Biochemist: Which surface of the target does the binder cover?

Structural biologist: A patch of helices and neighbouring loops on a DUF6869 domain-containing protein from Electrothrix. The binder is a helical miniprotein of 82 residues. Every structure and change in binding here is computed, not measured.

Biochemist: The target sequence is: MTDQELAEMFLREYDDVQKSRKTPRQAILYVDTLVNNDPQNALELLATIIDSCKNNKELAYVAAGPLENLFVYHGYAIIDKIKEKADCSEKLQLALSGVWLDEDEDTIFFRWRELLELYKFVGDNPRQALRAAEFHTND

The binder starts as: FRLFEILRASAQSGNIMSLDNGIRQAKRLVKVKRENPEEVSESDVREAIEIIEEIIEKLKSKSPKLAEKGQAVLADLKALLA

Co-folded model of the target and the binder:
């Protein structure tokens, strides 16, 4: 299954979860496994998922869920690659503003703050950052 | 509200990473309620309490340390209603 097909399945499964419909969660669980075990490939897939997001709700879900987990558990391993991809993706820059890290708990916190400052997002309130996004919503 | 969507998904997970993420989202909800009370209703807080209790129950057998973290956030959520 291609990354594009996985991304579309992921977003369909998200919609099913949001609407309390039954779903096998195949793509959701695969992404969780990938973030945990293979962060480099998880980042590639997440970049594809982010590109496929149709609105800020989907983007916020990806940002606060698997993207945030990637920072928390593998931040130092992937931070340079995240910056490389974010330099070429406005949606990924916006998704970074939806990540929430805790200075006291997360050692990667200051590296994440540097990215937000670089891309001119104020990250104290993720709802406000995503609301200020230029990304059009569908619903 | 995007935080509830993530909280709901996290509570359904058996994965420790996802359960921890749910706790983190609830911690964010506490911060938002404290700083911008109009953005989070008391009904939102009550629903988050129910979800976090479910997460804690799943964590008790998997990670007592994370269950303890969940308990601290649960106390903060309940304090918002006092």
């Amino acid at each position: 299954m291609t990354d594009q097909e996985l991304a579309e399945m992921f977003l369909r499964e998200y919609d099913d979860v949001q609407k309390s419909r039954k779903t096998p969660r195949q793509a959701i669980l695969y992404v969780d496994t990938l973030v945990n075990n293979d962060p480099q490939n998880a980042l590639e897939l997440l970049a594809t998922i982010i590109d496929s997001c149709k609105n800020n709700k989907e983007l916020a879900y990806v940002a606060a869920g698997p993207l945030e987990n990637l920072f928390v558990y593998h931040g130092y391993a992937i931070i340079d690659k995240i910056k490389e991809k974010a330099d070429c993706s406005e949606k990924l820059q916006l998704a970074l503003s939806g990540v929430w890290l805790d200075e006291d708990e997360d050692t990667i916190f200051f590296r994440w703050r540097e990215l937000l400052e670089l891309y001119k997002f104020v990250g104290d309130n993720p709802r406000q950052a995503l609301r200020a996004a230029e990304f059009h919503t569908n619903d | 509200f995007r935080l509830f969507e993530i909280l709901r998904a996290s509570a359904q997970s058996g994965n420790i990473m996802s359960l921890d993420n749910g706790i983190r989202q609830a911690k964010r909800l506490v911060k938002v309620k404290r700083e911008n009370p109009e953005e989070v209703s008391e009904s939102d807080v009550r629903e988050a309490i129910e979800i976090i209790e479910e997460i804690i129950e799943k964590l008790k057998s998997k990670s007592p340390k994370l269950a303890e973290k969940g308990q601290a956030v649960l106390a903060d959520l309940k304090a918002l209603l006092a």

What happens with D to I at position 20 and R to V at position 24, in the binder's second helix?

Structural biologist: Computed binding goes down steeply, so the starting design stays. Binder D20 hydrogen-bonds to target Y73, while binder R24 forms salt bridges with target E68, E105 and D106 and a hydrogen bond to the W100 backbone. Hydrophobic replacements can do none of this, and no reliable pose emerges.

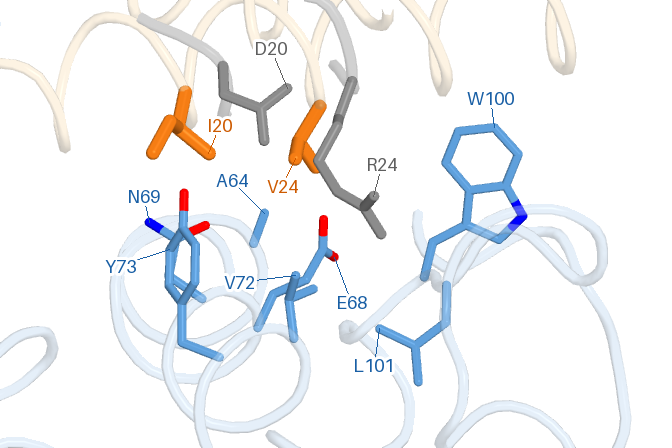
Binder D to I at position 20 and R to V at position 24 near target E68, Y73 and W100, with old side chains gray, new ones orange and target residues blue. Throughout, dashed lines are the polar contacts of just the one model drawn; the discussion ignores those that don't recur across predictions.

Biochemist: And F to E at position 1, at the binder's tip, with K to Y at position 27, in its second helix?

Structural biologist: That design is inferior by the score and is dropped. Binder K27 rests on target W100 and pairs with D102 and E105; tyrosine holds no steady contact, and the pose moves. Binder F1 has no stable partner, and glutamate only grazes target T137. The lost positive charge is a plausible cause.

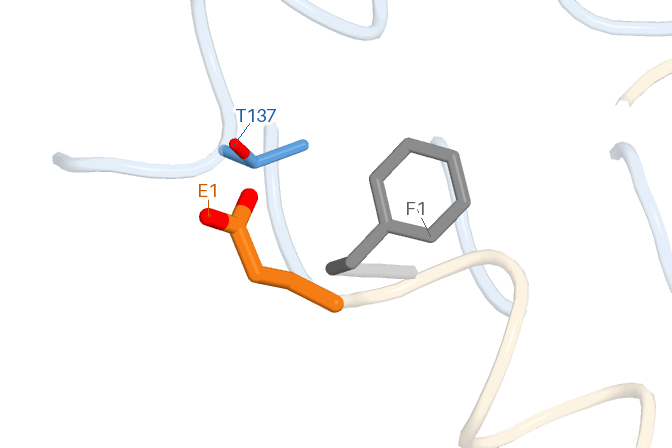
Binder F to E at position 1 near target T137, with the old binder laid onto the new pose.

Biochemist: What about E to T at position 39, in a binder loop?

Structural biologist: Computed binding is essentially unchanged, so the swap is not kept. Glutamate only brushes target R131, and threonine has no lasting contact. Binder R28 also loses its links to target E68 and G98, at no evident cost.

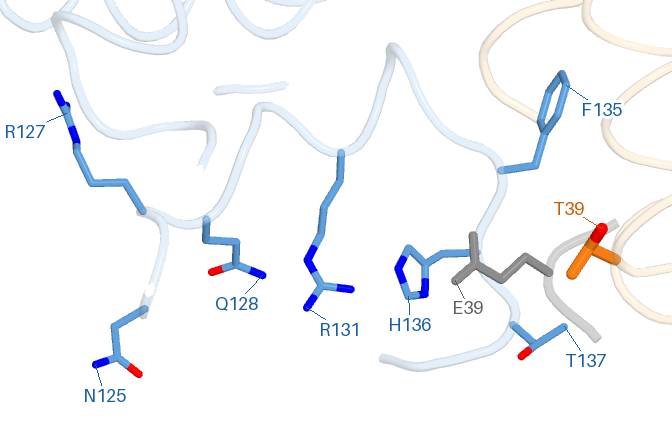
Binder E to T at position 39 near target R131 and F135.

Biochemist: Does R to K at position 2, near the binder's N-terminus, matter?

Structural biologist: The design is about as likely to bind, by the model, and arginine stays. Lysine settles against target A60 and E134, where arginine merely skims A60. Extra contact need not bring a gain.

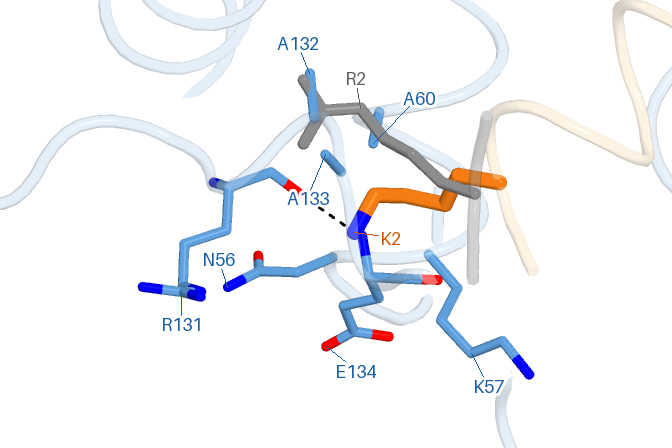
Binder R to K at position 2 near target A60 and E134.

Biochemist: Suppose the second helix takes D to S at position 20 and R to Y at position 24.

Structural biologist: The pair is expected to reduce affinity greatly and is discarded. There is no trustworthy pose to inspect. Both side chains can hydrogen-bond, but serine may be too short to reach target Y73, and tyrosine offers no positive charge to the target's acidic cluster.

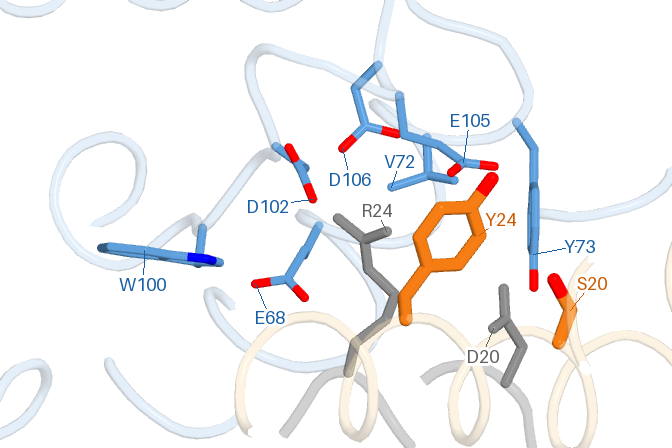
Binder D to S at position 20 and R to Y at position 24 near target E68, Y73, E105 and D106.

Biochemist: How does S to L at position 13, in the binder's first helix, fare?

Structural biologist: Computed binding goes up, making this the best design so far. Serine has no steady partner, whereas leucine lies against target R25 and I28 and makes a backbone hydrogen bond with R25. The pose adjusts: binder E5 gains a salt bridge to target K57, and binder Q12 loses its bond to target R25. Covering nonpolar surface probably explains the gain.

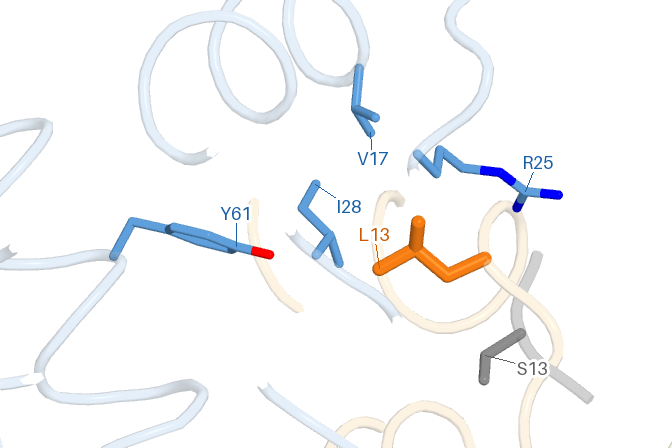
Binder S to L at position 13 near target R25 and I28.

Biochemist: With that leucine in place, what of M to F at position 17, in the second helix, and K to R at position 69, in the fourth?

Structural biologist: This design is less likely to bind, by the model, so neither is kept. Binder M17 spreads over target D32, V35, N36, N69 and Y73; the stiffer phenylalanine retains only N36 in a shifted pose. Arginine also loses the salt bridge from binder K69 to target E105. Either loss could be responsible.

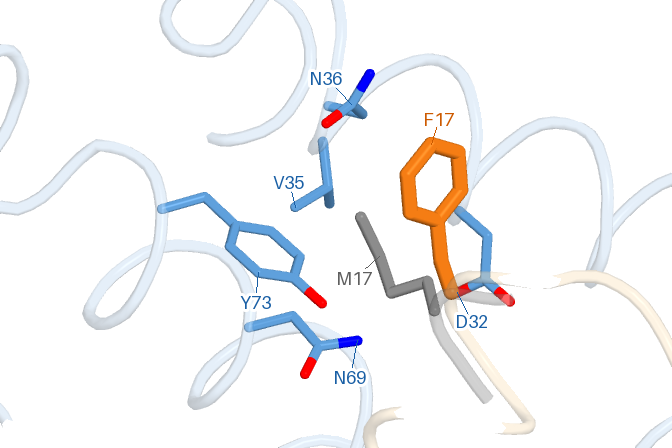
Binder M to F at position 17 near target D32, V35, N36, N69 and Y73.

Biochemist: And F to N at position 1 with L to W at position 13?

Structural biologist: The result is inferior by the score, and leucine stays. Tryptophan still meets target R25 and I28, but the backbone hydrogen bond disappears and the binder repositions, perhaps to accommodate the large ring. The terminal asparagine hardly reaches target H136.

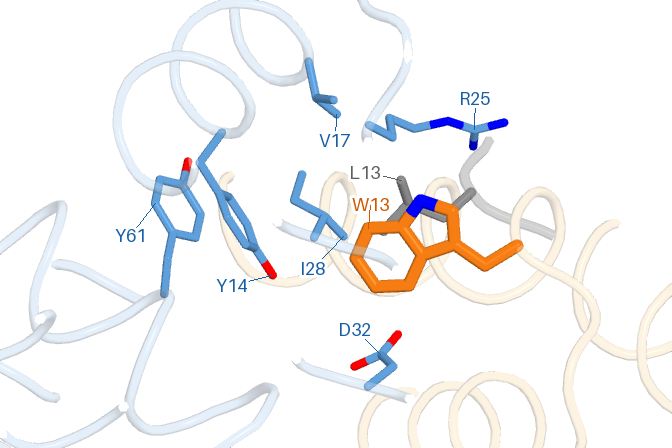
Binder L to W at position 13 near target R25 and I28.

Biochemist: What about L to K at position 13, with R to Q at position 28 in the second helix?

Structural biologist: Computed binding goes down, and both are set aside. In an altered pose, lysine leaves target R25 and I28 for L29 and a salt bridge with D32. Glutamine still touches target W100 but lacks the arginine's hydrogen bond to its backbone. The new ion pair apparently cannot offset the losses.

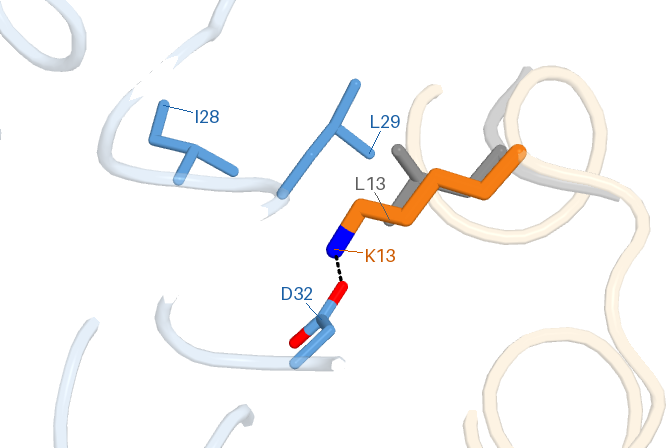
Binder L to K at position 13 near target I28, L29 and D32, with the old binder laid onto the new pose.

Biochemist: How about E to D at position 5 and A to L at position 9, both in the first helix?

Structural biologist: Together they are expected to enhance affinity, giving a new best design so far. Binder A9 scarcely reaches target V17 and Q18, while leucine nestles against R25, I28 and Y61. Aspartate trades the glutamate's bonds to target Q18 and K57 for a hydrogen bond to Y14 and packing on Y14, V17 and Q18. As the pose shifts, binder F1 and R2 also engage target F135 and E134, respectively. The helix seems to fit more snugly, though neither swap can take sole credit.

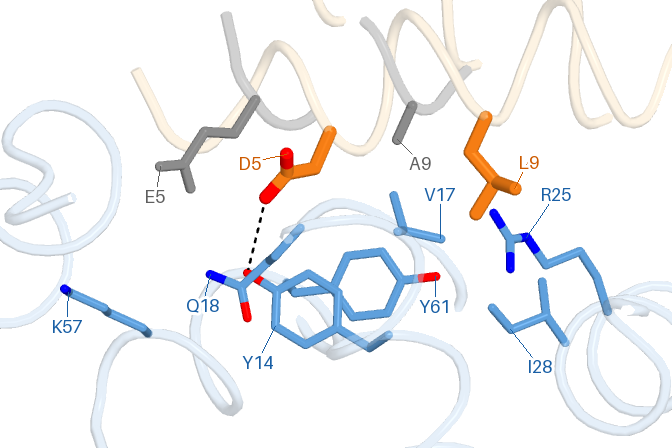
Binder E to D at position 5 and A to L at position 9 near target Y14, Q18, I28 and Y61.

Biochemist: From there, what do D to E at position 5 and R to K at position 24 do?

Structural biologist: They make the design inferior by the score and are not retained. Glutamate touches only target Q18, giving up Y14 and V17. Lysine keeps the salt bridge to target D106, but loses the one to E68 and the bond to the W100 backbone. Arginine's broad guanidinium group may serve several partners better than a single amine does.

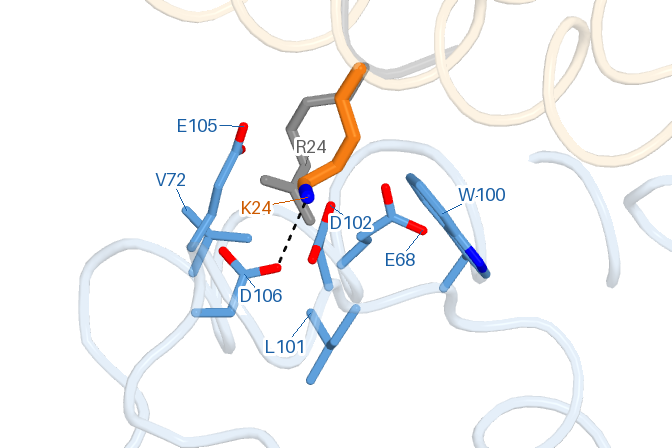
Binder R to K at position 24 near target E68, W100 and D106.

Biochemist: And K to H at position 27 with V to D at position 32, along the second helix?

Structural biologist: By the model, that design is less likely to bind, so it is dropped. Histidine makes a hydrogen bond to target E105 in place of lysine's salt bridges and W100 contact. Binder V32 leans on target F135, whereas aspartate pairs with R131 instead. Weaker charge pairing and lost nonpolar contact may both contribute.

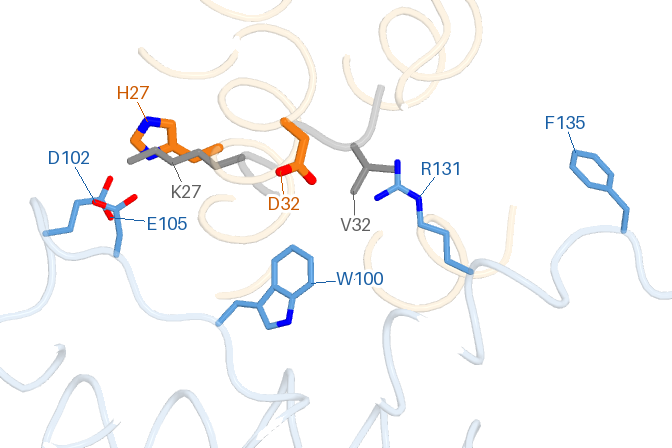
Binder K to H at position 27 and V to D at position 32 near target E105, R131 and F135.

Biochemist: What if D to E at position 5 comes with L to M at position 9?

Structural biologist: Computed binding goes down, leaving the best design so far in place. Glutamate again reaches only target Q18. Methionine contacts target V17 and I28 but misses R25 and Y61, so branched leucine may fill this spot better, although the two swaps are not separated.

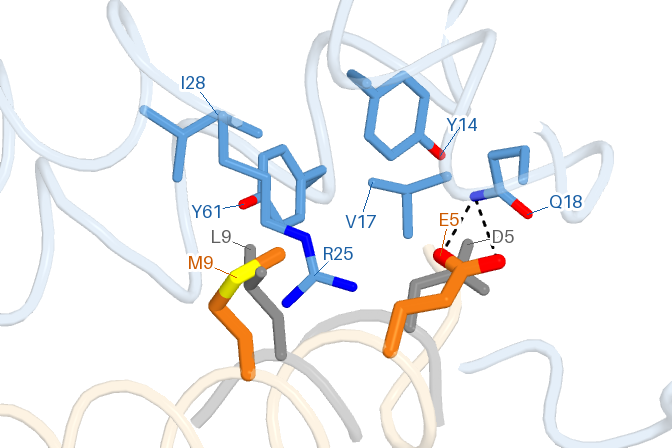
Binder D to E at position 5 and L to M at position 9 near target Y14, V17, I28 and Y61.

Biochemist: How does K to R at position 27 do alone?

Structural biologist: It is expected to reduce affinity, so lysine remains. Arginine preserves the salt bridges to target D102 and E105 but no longer lies on W100. With tyrosine and histidine also missing that contact, lysine's shape seems to matter as well as its charge.

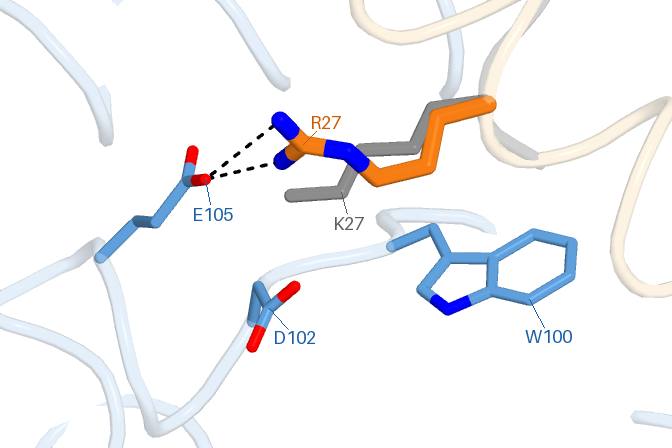
Binder K to R at position 27 near target W100, D102 and E105.

Biochemist: And L to A at position 9, with I to A at position 52 in the third helix?

Structural biologist: That pair is inferior by the score and goes no further. Alanine at binder position 9 abandons target R25, I28 and Y61 and just grazes V17, which supports a role for leucine's bulk. Binder position 52 has no steady target contact either way, though trimming it could loosen the binder's own fold.

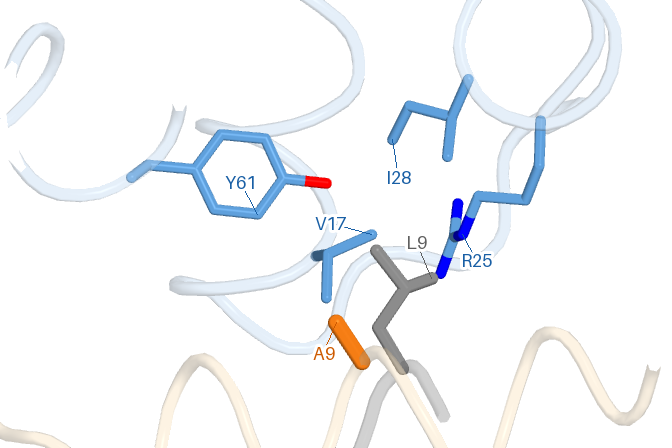
Binder L to A at position 9 near target V17, R25, I28 and Y61.

Biochemist: What follows from M to F at position 17 and R to F at position 28?

Structural biologist: Computed binding goes down, and neither carries forward. Phenylalanine at binder position 17 keeps target N36 and Y73 but loses D32, V35 and N69. At binder position 28, the ring meets target W100, R131 and F135, but cannot reproduce arginine's salt bridge to E134 or hydrogen bond to the G98 backbone.

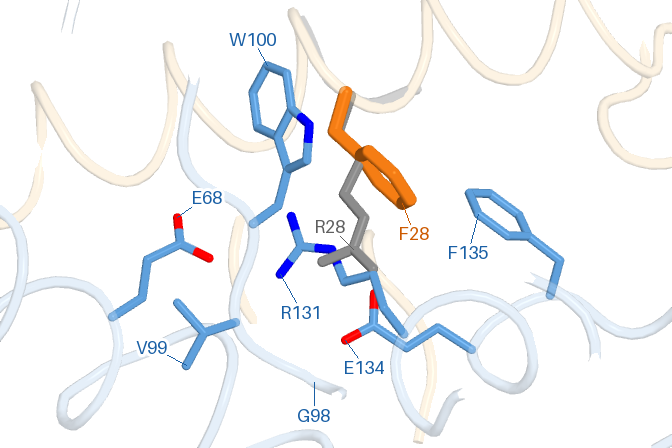
Binder R to F at position 28 near target G98, W100, E134 and F135.

Biochemist: Consider L to P at position 13 and R to M at position 24.

Structural biologist: The design is far less likely to bind, by the model, and is discarded. It has no dependable pose. Binder L13, which now rests on target L29, becomes a residue that may distort the helix, while methionine removes the charge facing target E68 and D106. Each design lacking a positive charge at binder position 24 fares this poorly, though always with a second swap present.

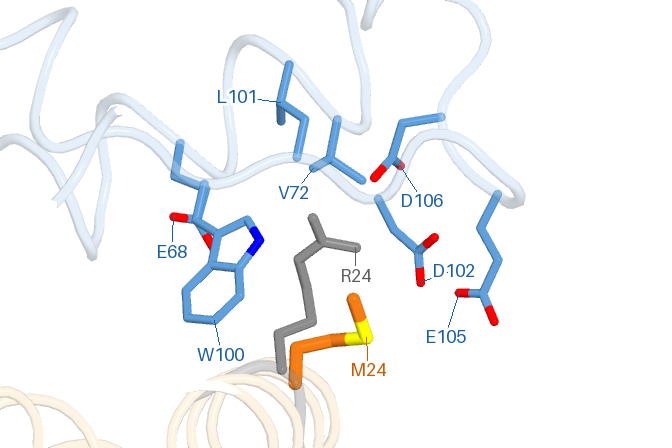
Binder R to M at position 24 near target E68, W100 and D106.

Biochemist: What about M to L at position 17 and V to F at position 32?

Structural biologist: They are expected to reduce affinity, so both old residues stay. Leucine holds target D32, N36 and Y73 but lets go of V35 and N69. Phenylalanine loses the valine's contact with target F135, and the pose changes. Being hydrophobic does not seem enough without the matching shape.

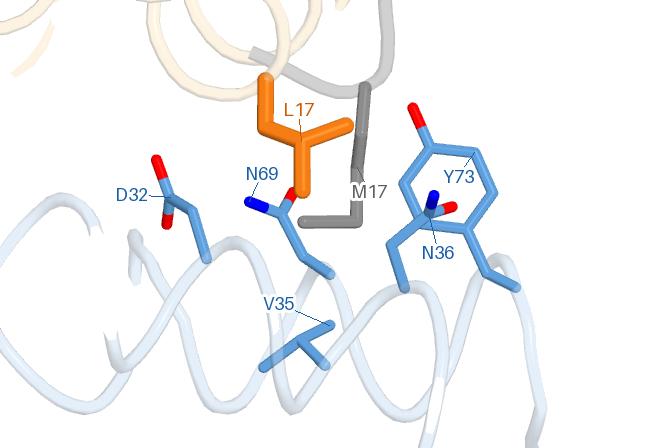
Binder M to L at position 17 near target D32, V35, N36, N69 and Y73.

Biochemist: And N to T at position 15, in the loop after the first helix, with Q to F at position 25, in the second helix?

Structural biologist: This design is superior by the score, and both swaps are kept. Threonine hydrogen-bonds to target D32, which asparagine only brushes, while binder S18 loses its bond there. Binder Q12 regains target R25, and binder L13 adds contact with target D32. Yet phenylalanine gives up the glutamine's hydrogen bonds to target A64 and E68 without finding a steady partner, and binder K27 leaves target W100. The contacts do not fully explain the gain.

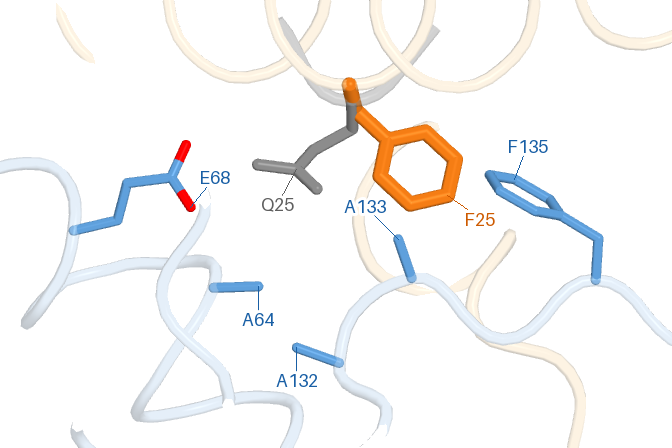
Binder Q to F at position 25 near target A64, E68 and F135.

Biochemist: Which design comes out best overall?

Structural biologist: That one, with computed binding far above the start and a confidently predicted interface. It carries E to D at position 5, A to L at position 9, S to L at position 13, N to T at position 15 and Q to F at position 25.

Its sequence is: FRLFDILRLSAQLGTIMSLDNGIRFAKRLVKVKRENPEEVSESDVREAIEIIEEIIEKLKSKSPKLAEKGQAVLADLKALLA

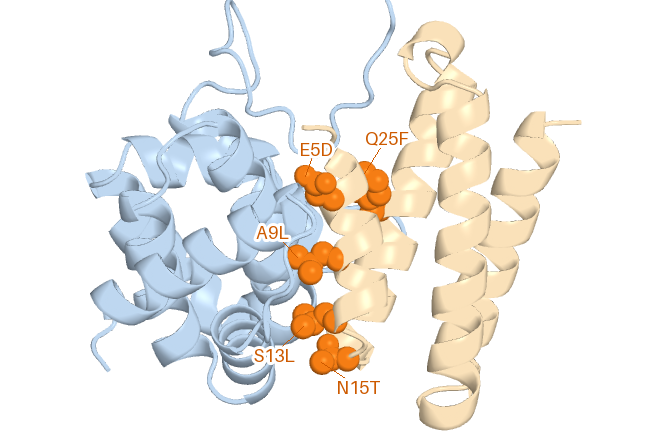
The final complex, with the target pale blue, the binder pale orange and side chains that differ from the start as orange spheres.

Biochemist: So what does this target want from a binder?

Structural biologist: The predictions favor a hydrophobic first helix, with binder I6, L9 and L13 covering the surface around target I28, L29, Y61 and A64. Leucine at position 13 is the only gain traced to a single swap. Nearby, they favor a short aspartate at binder position 5, and threonine at 15 bonding to target D32, the latter arriving together with phenylalanine at 25.

On the second helix, they favor flexible methionine at binder position 17, polar D20 and N21 facing target Y73 and N69, and small, nonpolar V32 against target F135. The target's acidic E68, D102, E105 and D106 are best met by arginine at binder position 24 and lysine at 27, supported by binder K69, with binder R28 lying on target W100.

Most of the warnings come from paired swaps. The predictions disfavor shrinking binder position 9, putting tryptophan, lysine or proline at 13, replacing methionine at 17 with leucine or phenylalanine, exchanging lysine for arginine at 27 and, above all, removing the positive charge at 24.